Antibody Fv design against an HK97 gp10 family phage protein

The target was a phage protein of the HK97 gp10 family, or possibly one domain of it, with this sequence: MKMSDYLRQGKSENYQDAEAKGLLKAGEVAALLTKQFKTKILAKELSVFATEWHHAGVFAGSRNGKLIGRKVYFFAAADVQHISLEKILANREKAAAKPPVDNTPVQGWYTQFFRMTDPVTRRNISKPFIGIYKGPASKAPKGFKALADDAFEAAEKLRGKELKPGESPRF

Its site was a largely helical surface flanked by loops, and the starting antibody Fv had this sequence: VH: QVQLQESGPGLVKPSQTLSLTCSFSGFSLNDALIAIGWIRQPSGKGLEWLAHIYSKGITDYNPSLKSRLTISKDTSKNQVSLKITSVTAADTAVYFCARDLVEEMNFDSWGQGTLVTVSS VL: DIQMTQSTSSLSASVGDRVTITCRASQSIDSKLNWYQQKPGKAVKLLIYWASTLQSGVPSRFSGSGSGTDYTLTISSLQQEDFATYFCQQEKSNPETFGQGTKLEIK

Modelled complex:
């Protein structure tokens, strides 16, 4: 069974409850703060100030069986009222001071787990697949195994194949 | 049709609290990126921005007047209120409410204004 | 605060004239400038936003231009209904501030 056989799922109950409360989303808050502070505020800078967050009901593949998918951050007006430009600028300064990342190119494979909602049972399930990674070493998935070019080509042909219990592919 | 109308007391004595109401129609304050602002104009002088309130109750005030201003809304009545405490003759002005389009950063629709005189 | 200066407080003109009203900011405002028309007893009317964008429903004889600190409102052929006071307003810095106005009167 291929990973593509697992379809996207609807929004969770907690996500729907947050929408029903009329909470603000990061894009709306960024526009309000840009108006108030008269300087561009980016939605990605606001997650640390969120009242709550939930998955959009979309599960993307991840390592180690964790639920991953697009997080949607929600904001109560009272929490937005306490966001100051000083705090945003301080967070920008901390982010700029982060150590350099290792951009060495690597390629290889890993066991990719997808958490998903089964469309029939509506339960969360996790299934292992052959994942492929080519990119900076700093972003390599946990359990990544580097492959030389010919072995990587062979592994790429198996991308998205479900792993059977106890299966340990060699390339 | 977008419409806004101010109402106020006309005459207020010094040291009292001035209360103003903006009634609006033709749009909803449920859109997070629409605000109502208050602007005043003393006789023969320029316009001065006072405060904004957004659909979710988020507020913004002119820093020079912030300690005396309170803006609030009643969404069920389509009304926004402004209170100014400890008024003096310097607060004598025509008071306007206006719709502010947050992303366009302009006051696209205004009321006709209401005169408030502070006099003993 | 950014100060907005309209150097001419009153301007006399005749119907059919081309009229130019100027506005100067105390520092660069990156075209974040609005123009408003005010008549006694009537609601203030937005004419131009972002220095040069004409508001819906405003006659095409109105236009805006400028950049940096210097901005102009132009009325290409003055009409009877255009006699009013005109204000500029900046949105670059909090608080938003207005020019003191230019009154356009019948000659």
């Amino acid at each position: 069974m291929k990973m593509s056989d697992y379809l996207r799922q609807g929004k969770s109950e907690n996500y729907q409850d947050a929408e029903a409360k009329g909470l603000l989303k990061a894009g709306e808050v960024a526009a309000l703060l840009t108006k108030q502070f008269k300087t561009k505020i980016l939605a990605k800078e606001l997650s640390v100030f969120a009242t709550e967050w939930h998955h959009a009901g979309v599960f993307a593949g991840s390592r180690n069986g964790k639920l991953i998918g697009r997080k949607v951050y929600f904001f109560a007006a009272a929490d937005v009222q306490h966001i100051s430009l000083e705090k945003i600028l301080a967070n920008r300064e901390k982010a700029a001071a982060k150590p350099p990342v290792d951009n060495t190119p690597v390629q290889g494979w890993y066991t990719q787990f997808f958490r998903m909602t089964d469309p029939v049972t509506r339960r969360n399930i996790s299934k292992p697949f052959i994942g492929i990674y080519k990119g900076p070493a700093s972003k390599a998935p946990k359990g990544f195994k580097a492959l030389a070019d010919d072995a990587f080509e062979a592994a790429e042909k198996l991308r998205g194949k479900e792993l059977k219990p106890g299966e340990s592919p060699r390339f | 049709q977008v419409q806004l109308q101010e109402s106020g007391p006309g005459l207020v004595k010094p040291s009292q609290t001035l209360s103003l109401t903006c009634s609006f129609s033709g749009f909803s304050l449920n859109d997070a990126l629409i605000a109502i602002g208050w602007i005043r104009q003393p006789s023969g002088k320029g316009l001065e921005w006072l405060a904004h309130i957004y659909s979710k109750g988020i507020t913004d005030y002119n820093p020079s007047l912030k300690s005396r201003l309170t803006i609030s809304k009643d969404t069920s009545k389509n009304q926004v209120s402004l209170k100014i405490t400890s008024v003096t003759a310097a607060d004598t002005a025509v008071y306007f409410c206006a719709r502010d389009l947050v992303e366009e950063m302009n006051f696209d629709s205004w009321g006709q204004g209401t005169l408030v005189t502070v006099s003993s | 605060d950014i100060q907005m200066t309209q150097s001419t407080s009153s301007l006399s003109a005749s119907v059919g004239d081309r009229v130019t009203i100027t506005c100067r900011a105390s520092q660069s405002i990156d075209s974040k400038l609005n123009w408003y028309q005010q008549k006694p007893g009537k609601a203030v009317k937005l004419l131009i936003y972002w220095a040069s964008t004409l508001q819906s429903g405003v006659p095409s004889r109105f236009s805006g231009s400028g950049s940096g600190t210097d901005y102009t409102l132009t009325i290409s052929s003055l009409q009877q209904e255009d006699f009013a006071t005109y204000f500029c307003q900046q949105e670059k810095s909090n608080p938003e501030t207005f020019g003191q106005g230019t009154k356009l009167e019948i000659k």

Numbering is sequential along each chain, and antibody residues are always marked heavy or light. At the start, the heavy chain covered a nonpolar patch made of target L24, A31, L32, A77 and V80, while acidic side chains from the two CDR3 loops met target K35 and K38. Nothing was tested at the bench, so every structure and every change in binding described here is a model's prediction.

The first mutant, light S52→T/light E91→D, was predicted to impair binding. Light S52, in CDR-L2, had no regular contact with the target, whereas light E91, in CDR-L3, had formed salt bridges with target K35 and K38. Aspartate keeps that charge on a shorter side chain, which may have suited the position less well. The mutant could not be placed reliably on the target, however, so the cause stayed open. The starting Fv remained the working design.

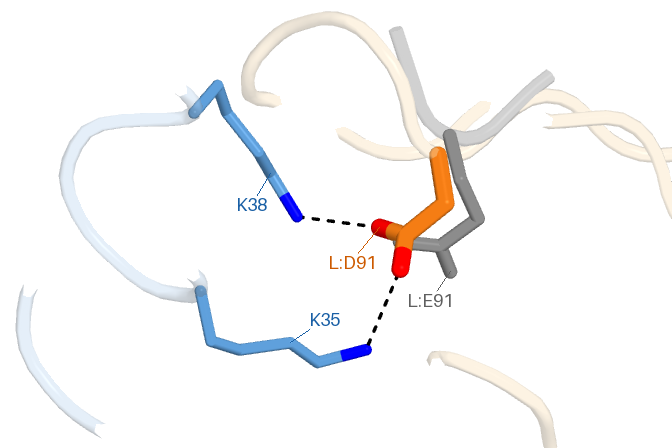
Light E91→D beside target K35 and K38, with the old side chain in gray, the new one in orange and target residues in blue. Throughout, dashed lines are the polar contacts of just the one model drawn; a bond that most other predictions lack is treated as absent in the text.

For heavy Y54→N/light E91→W/light K92→E, the computed verdict was a gain. In CDR-H2, the smaller heavy N54 still lay against target L32, as the tyrosine had. Light W91 gave up the glutamate's salt bridges and only grazed target K38, as light position 92 did both before and after its charge was reversed. Elsewhere, heavy H52 came to rest against target K35, and heavy I58 reached target L24. The new packing may have outweighed the lost salt bridges, and removing a lysine near target K38 may have eased repulsion, but no replacement was tested alone. All three entered the working design.

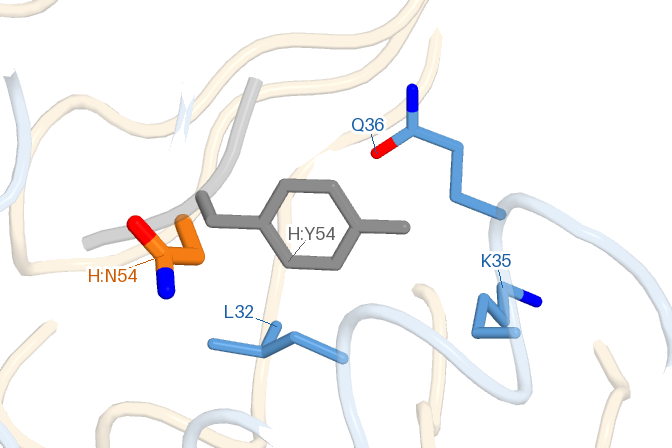
Heavy Y54→N with target L32, K35 and Q36.

When heavy N54→Y/heavy L101→Y/light E92→D was made in that design, predicted binding went down sharply. Heavy N54 had touched target L32, while heavy L101 in CDR-H3 and light E92 had only skimmed target K35 and K38, respectively. No dependable complex emerged to show new contacts. Tyrosine at heavy position 54 had fitted the starting interface, so its return could not simply be assumed to be the cause.

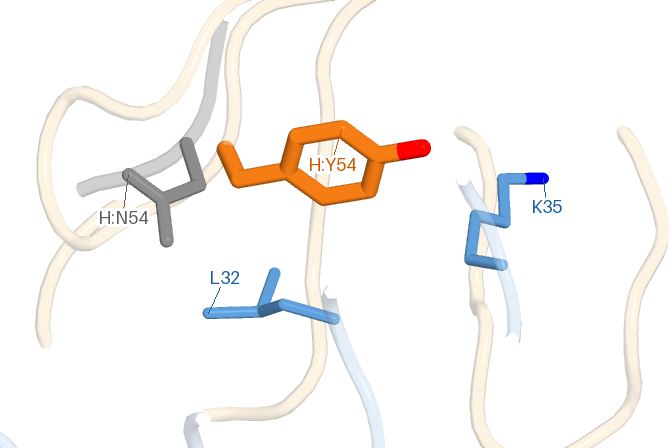
Heavy N54→Y, overlaid on the working design's pose, with target L32 and K35.

Heavy D60→H/light W91→D gave what was likely a much poorer binder than the working design. Heavy D60, in CDR-H2, had rested against target Q36, and light W91 had been at the fringe of target K38. The mutant's position on the target was uncertain. Aspartate at light position 91 had now appeared in two losing mutants, suggesting that an acid near the target lysines was not sufficient, although another replacement accompanied it each time.

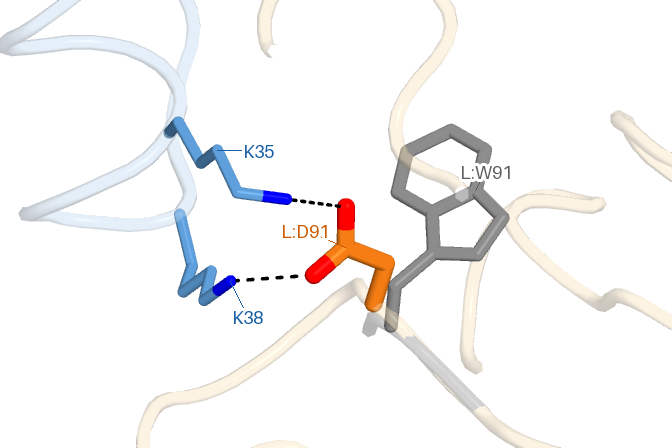
Light W91→D with target K35 and K38.

Next came heavy D100→S/heavy V102→Y, probably a far worse binder according to the model. Both positions lay in CDR-H3, where heavy D100 had made a salt bridge to target K35 and heavy V102 had fitted against target L32 and K35. Serine cannot supply the countercharge, and tyrosine needs much more room than valine. Either could have disturbed the center of the site, but there was no trustworthy bound structure to distinguish them.

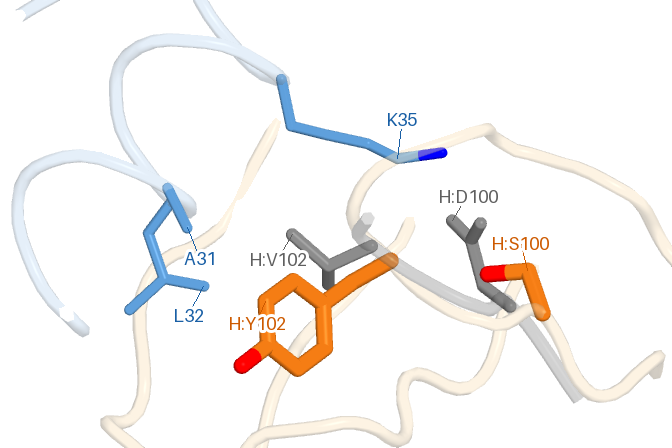
Heavy V102→Y and heavy D100→S, overlaid on the working design's pose, with target A31, L32 and K35.

Heavy L33→F/heavy T59→S/heavy D100→E was predicted to impair binding severely. Heavy L33, in CDR-H1, had spanned target E28, A31 and L32. Heavy T59 had hydrogen-bonded to target Q81, partly through the backbone, and heavy D100 had paired with target K35. Each replacement kept its broad chemical class, yet the model found no convincing placement, which suggested that length and shape mattered at one or more of these positions.

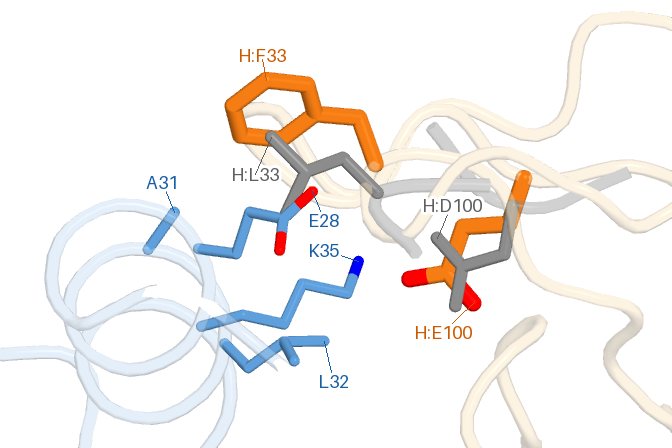
Heavy L33→F and heavy D100→E, overlaid on the working design's pose, with target E28, A31, L32 and K35.

On heavy L33→R/heavy L101→Y/heavy M105→W, the computed verdict was a large loss. Arginine brought a charge to where heavy L33 had made largely nonpolar contact, albeit near target E28. Tryptophan put rigid rings where the flexible heavy M105 had lain along target T34 and K35, and tyrosine enlarged a residue that had scarcely reached target K35. Crowding against the helix was plausible, though the new contacts were unresolved.

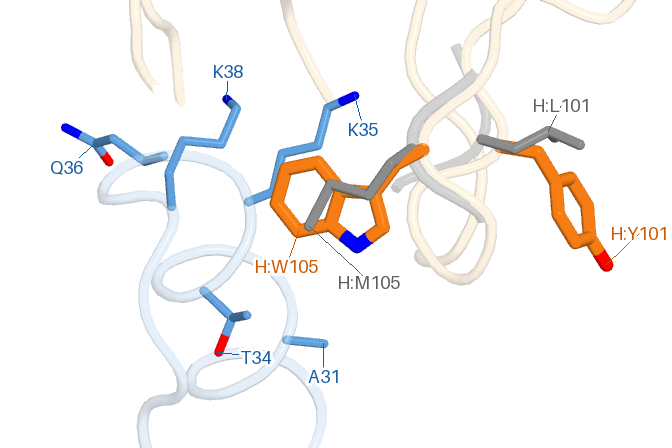
Heavy M105→W and heavy L101→Y, overlaid on the working design's pose, with target A31, T34, K35, Q36 and K38.

With heavy I58→V/heavy V102→W/light W91→P, expected binding fell steeply. Heavy I58, in CDR-H2, had bridged target L24, A77 and V80, and valine offered less surface to that patch. Tryptophan may have overfilled the space heavy V102 occupied by target L32 and K35, while proline could have bent CDR-L3 near target K38. With no reliable complex, these remained inferences.

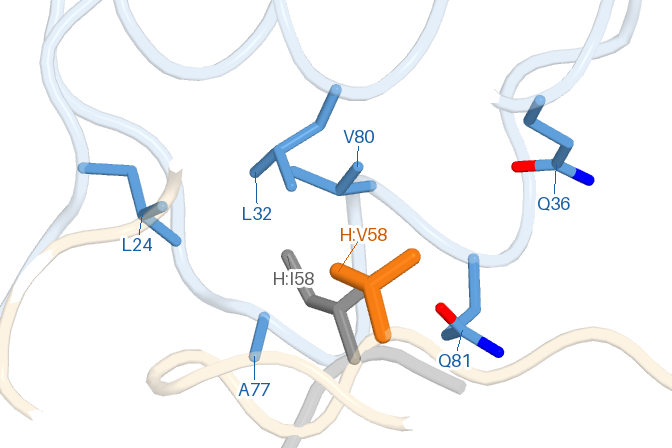
Heavy I58→V, overlaid on the working design's pose, with target L24, L32, Q36, A77, V80 and Q81.

Heavy D60→S/light W91→N/light E92→Y was modelled as a poorer binder than the working design. Heavy S60 no longer held the aspartate's contact with target Q36, while light N91 and light Y92 brushed target K38 as faintly as their predecessors. Heavy N54 also lost target L32, and heavy I58 lost target L24. The visible losses thus all fell in CDR-H2, suggesting that this loop had loosened, though which replacement was responsible was unclear.

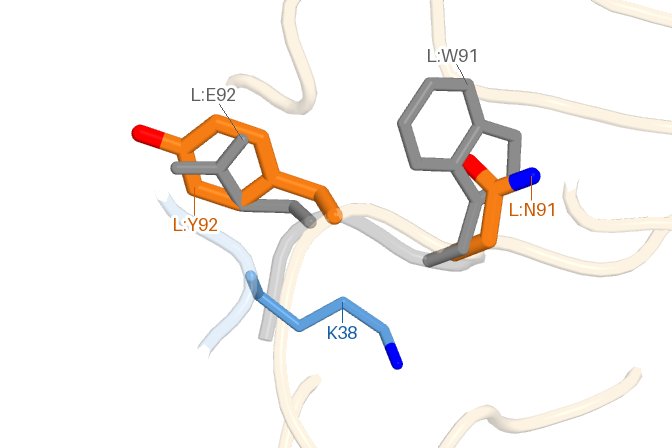
Light W91→N and light E92→Y with target K38.

The prediction for heavy K56→I/heavy V102→I/light W91→E was a much worse binder. Heavy K56, in CDR-H2, had leaned on target L24. Lysine can pack with its long stem while leaving its charge in solvent, which a branched isoleucine may not have reproduced. The other replacements added bulk by target L32 and K35 and restored the starting acid in CDR-L3. The complex was too uncertain to show whether the original salt bridges returned.

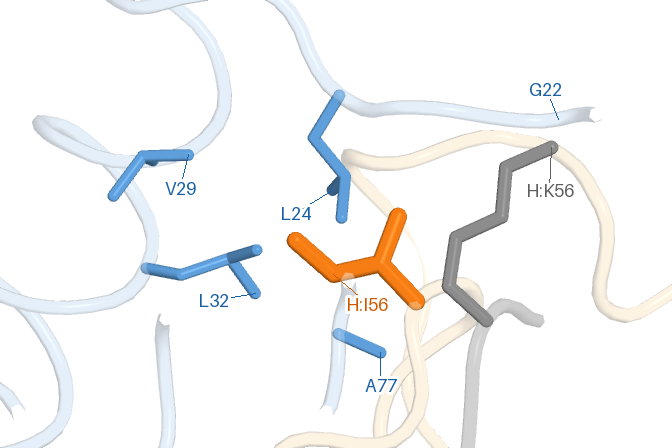
Heavy K56→I, overlaid on the working design's pose, with target G22, L24, V29, L32 and A77.

Heavy A32→L/heavy K56→T greatly impaired modelled binding. Heavy A32, in CDR-H1, had sat against target E28, and heavy K56 against target L24. Leucine may have been too large for the first contact, or threonine too short for the second, but no clear binding arrangement was available to settle it.

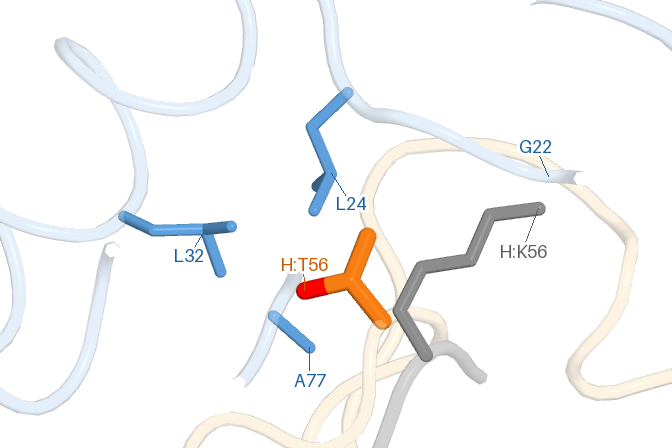
Heavy K56→T, overlaid on the working design's pose, with target G22, L24, L32 and A77.

For heavy L33→N/heavy K56→M/light E92→Y, the predicted result was a large loss, with no credible bound structure. Asparagine put a polar amide where leucine had covered target A31 and L32, and tyrosine removed an acid on the margin of target K38. Methionine kept much of lysine's reach toward target L24 but lacked its amine. That amine may have mattered, although the lost leucine could equally have explained the result.

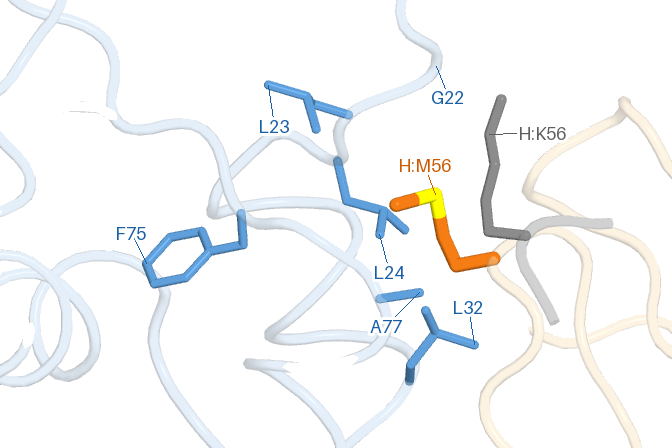
Heavy K56→M, overlaid on the working design's pose, with target G22, L23, L24, L32, F75 and A77.

When heavy L33→I/heavy N54→Y/heavy I58→V was introduced, computed binding dropped a long way. Heavy L33 and heavy N54 had shared target L32, and heavy I58 had covered target L24, A77 and V80. All the new side chains could in principle pack against nonpolar surface, yet the Fv found no assured position. The patch seemed to need a particular shape as well as hydrophobicity.

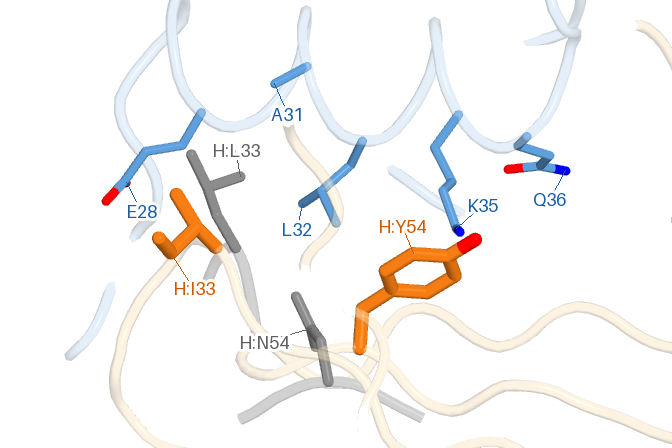
Heavy L33→I and heavy N54→Y, overlaid on the working design's pose, with target E28, A31, L32, K35 and Q36.

Light E92→D/light S93→W/light N94→H was expected to bind far more poorly than the working design. Light E92 and light S93 had only glancing contact with target K38, but light N94 had hydrogen-bonded to it. Losing that amide, or forcing tryptophan into the loop beside it, may have disrupted the hold on this lysine. The new contacts could not be determined, and the working design was still the second mutant.

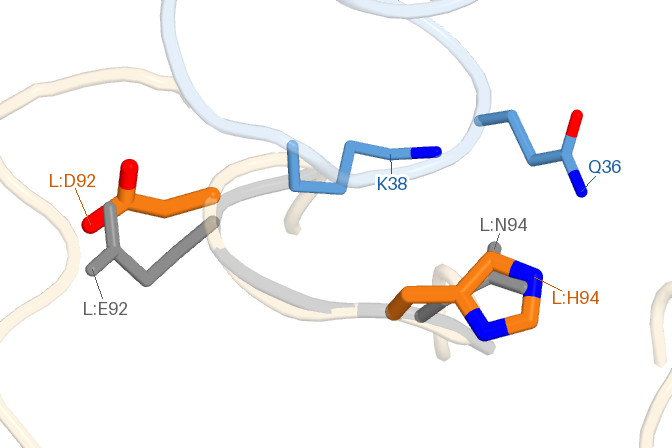
Light N94→H and light E92→D, overlaid on the working design's pose, with target Q36 and K38.

Next came heavy A35→L/heavy E104→K, probably a far better binder according to the model. Neither original residue had made a consistent contact with the target. Heavy L35, in CDR-H1, now packed against target K35, plausibly filling space beside the lysine's stem that alanine could not reach. Heavy K104, in CDR-H3, still had no consistent contact, though an indirect contribution could not be excluded. Heavy N54 let go of target L32, and heavy V102 of target K35, so those contacts appeared dispensable here. Both replacements were kept.

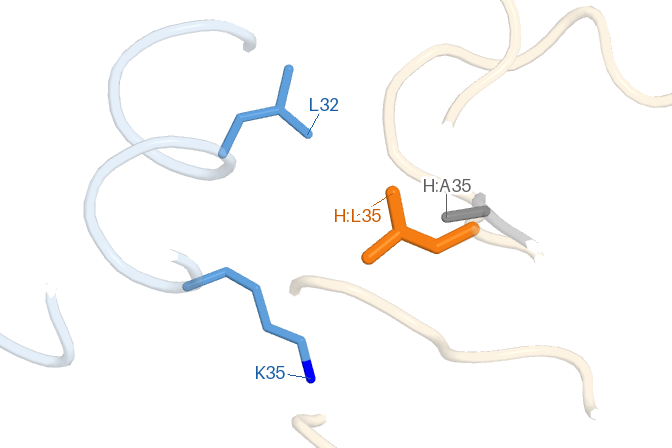
Heavy A35→L with target L32 and K35.

The best design overall therefore carried heavy A35→L/heavy Y54→N/heavy E104→K/light E91→W/light K92→E. It was predicted to bind far better than the starting Fv, with moderate confidence in its modelled interface. Its sequence was: VH: QVQLQESGPGLVKPSQTLSLTCSFSGFSLNDALILIGWIRQPSGKGLEWLAHINSKGITDYNPSLKSRLTISKDTSKNQVSLKITSVTAADTAVYFCARDLVEKMNFDSWGQGTLVTVSS VL: DIQMTQSTSSLSASVGDRVTITCRASQSIDSKLNWYQQKPGKAVKLLIYWASTLQSGVPSRFSGSGSGTDYTLTISSLQQEDFATYFCQQWESNPETFGQGTKLEIK

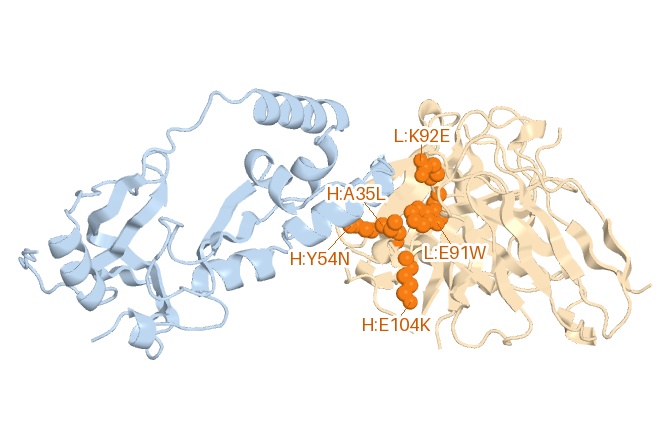
The whole final complex, with the target in pale blue, the Fv in pale orange and side chains that differ from the start as orange spheres.

Taken together, the predictions favored a binder that surrounded target K35 with both charge and packing. Heavy D100 and light E96 supplied the acids, while heavy L35, heavy H52 and heavy M105 lay against the lysine. Light E96 also paired with target K38, and the polar light N94 hydrogen-bonded to that residue and to the backbone of target Q36. On the nonpolar patch, the predictions favored moderately sized aliphatic side chains, with heavy L33 and heavy V102 over target A31 and L32, and heavy I58 over target L24, A77 and V80. Around these, the long heavy K56 met target L24 and hydrogen-bonded to the backbone of target G22, heavy T59 made a backbone hydrogen bond to target Q81, and heavy D60 rested against target Q36.

The predictions went against mutants that put aromatic bulk at heavy positions 33, 101, 102 or 105, shortened heavy I58, or replaced heavy L33, heavy K56, heavy D60, heavy D100 or light N94, even with similar residues. Those warnings all came from combined replacements and were therefore tentative for any single position. Salt bridges from light position 91 were not required. The favored pattern kept the remaining acids at the target lysines, preserved the aliphatic fit and added nonpolar contact beside target K35.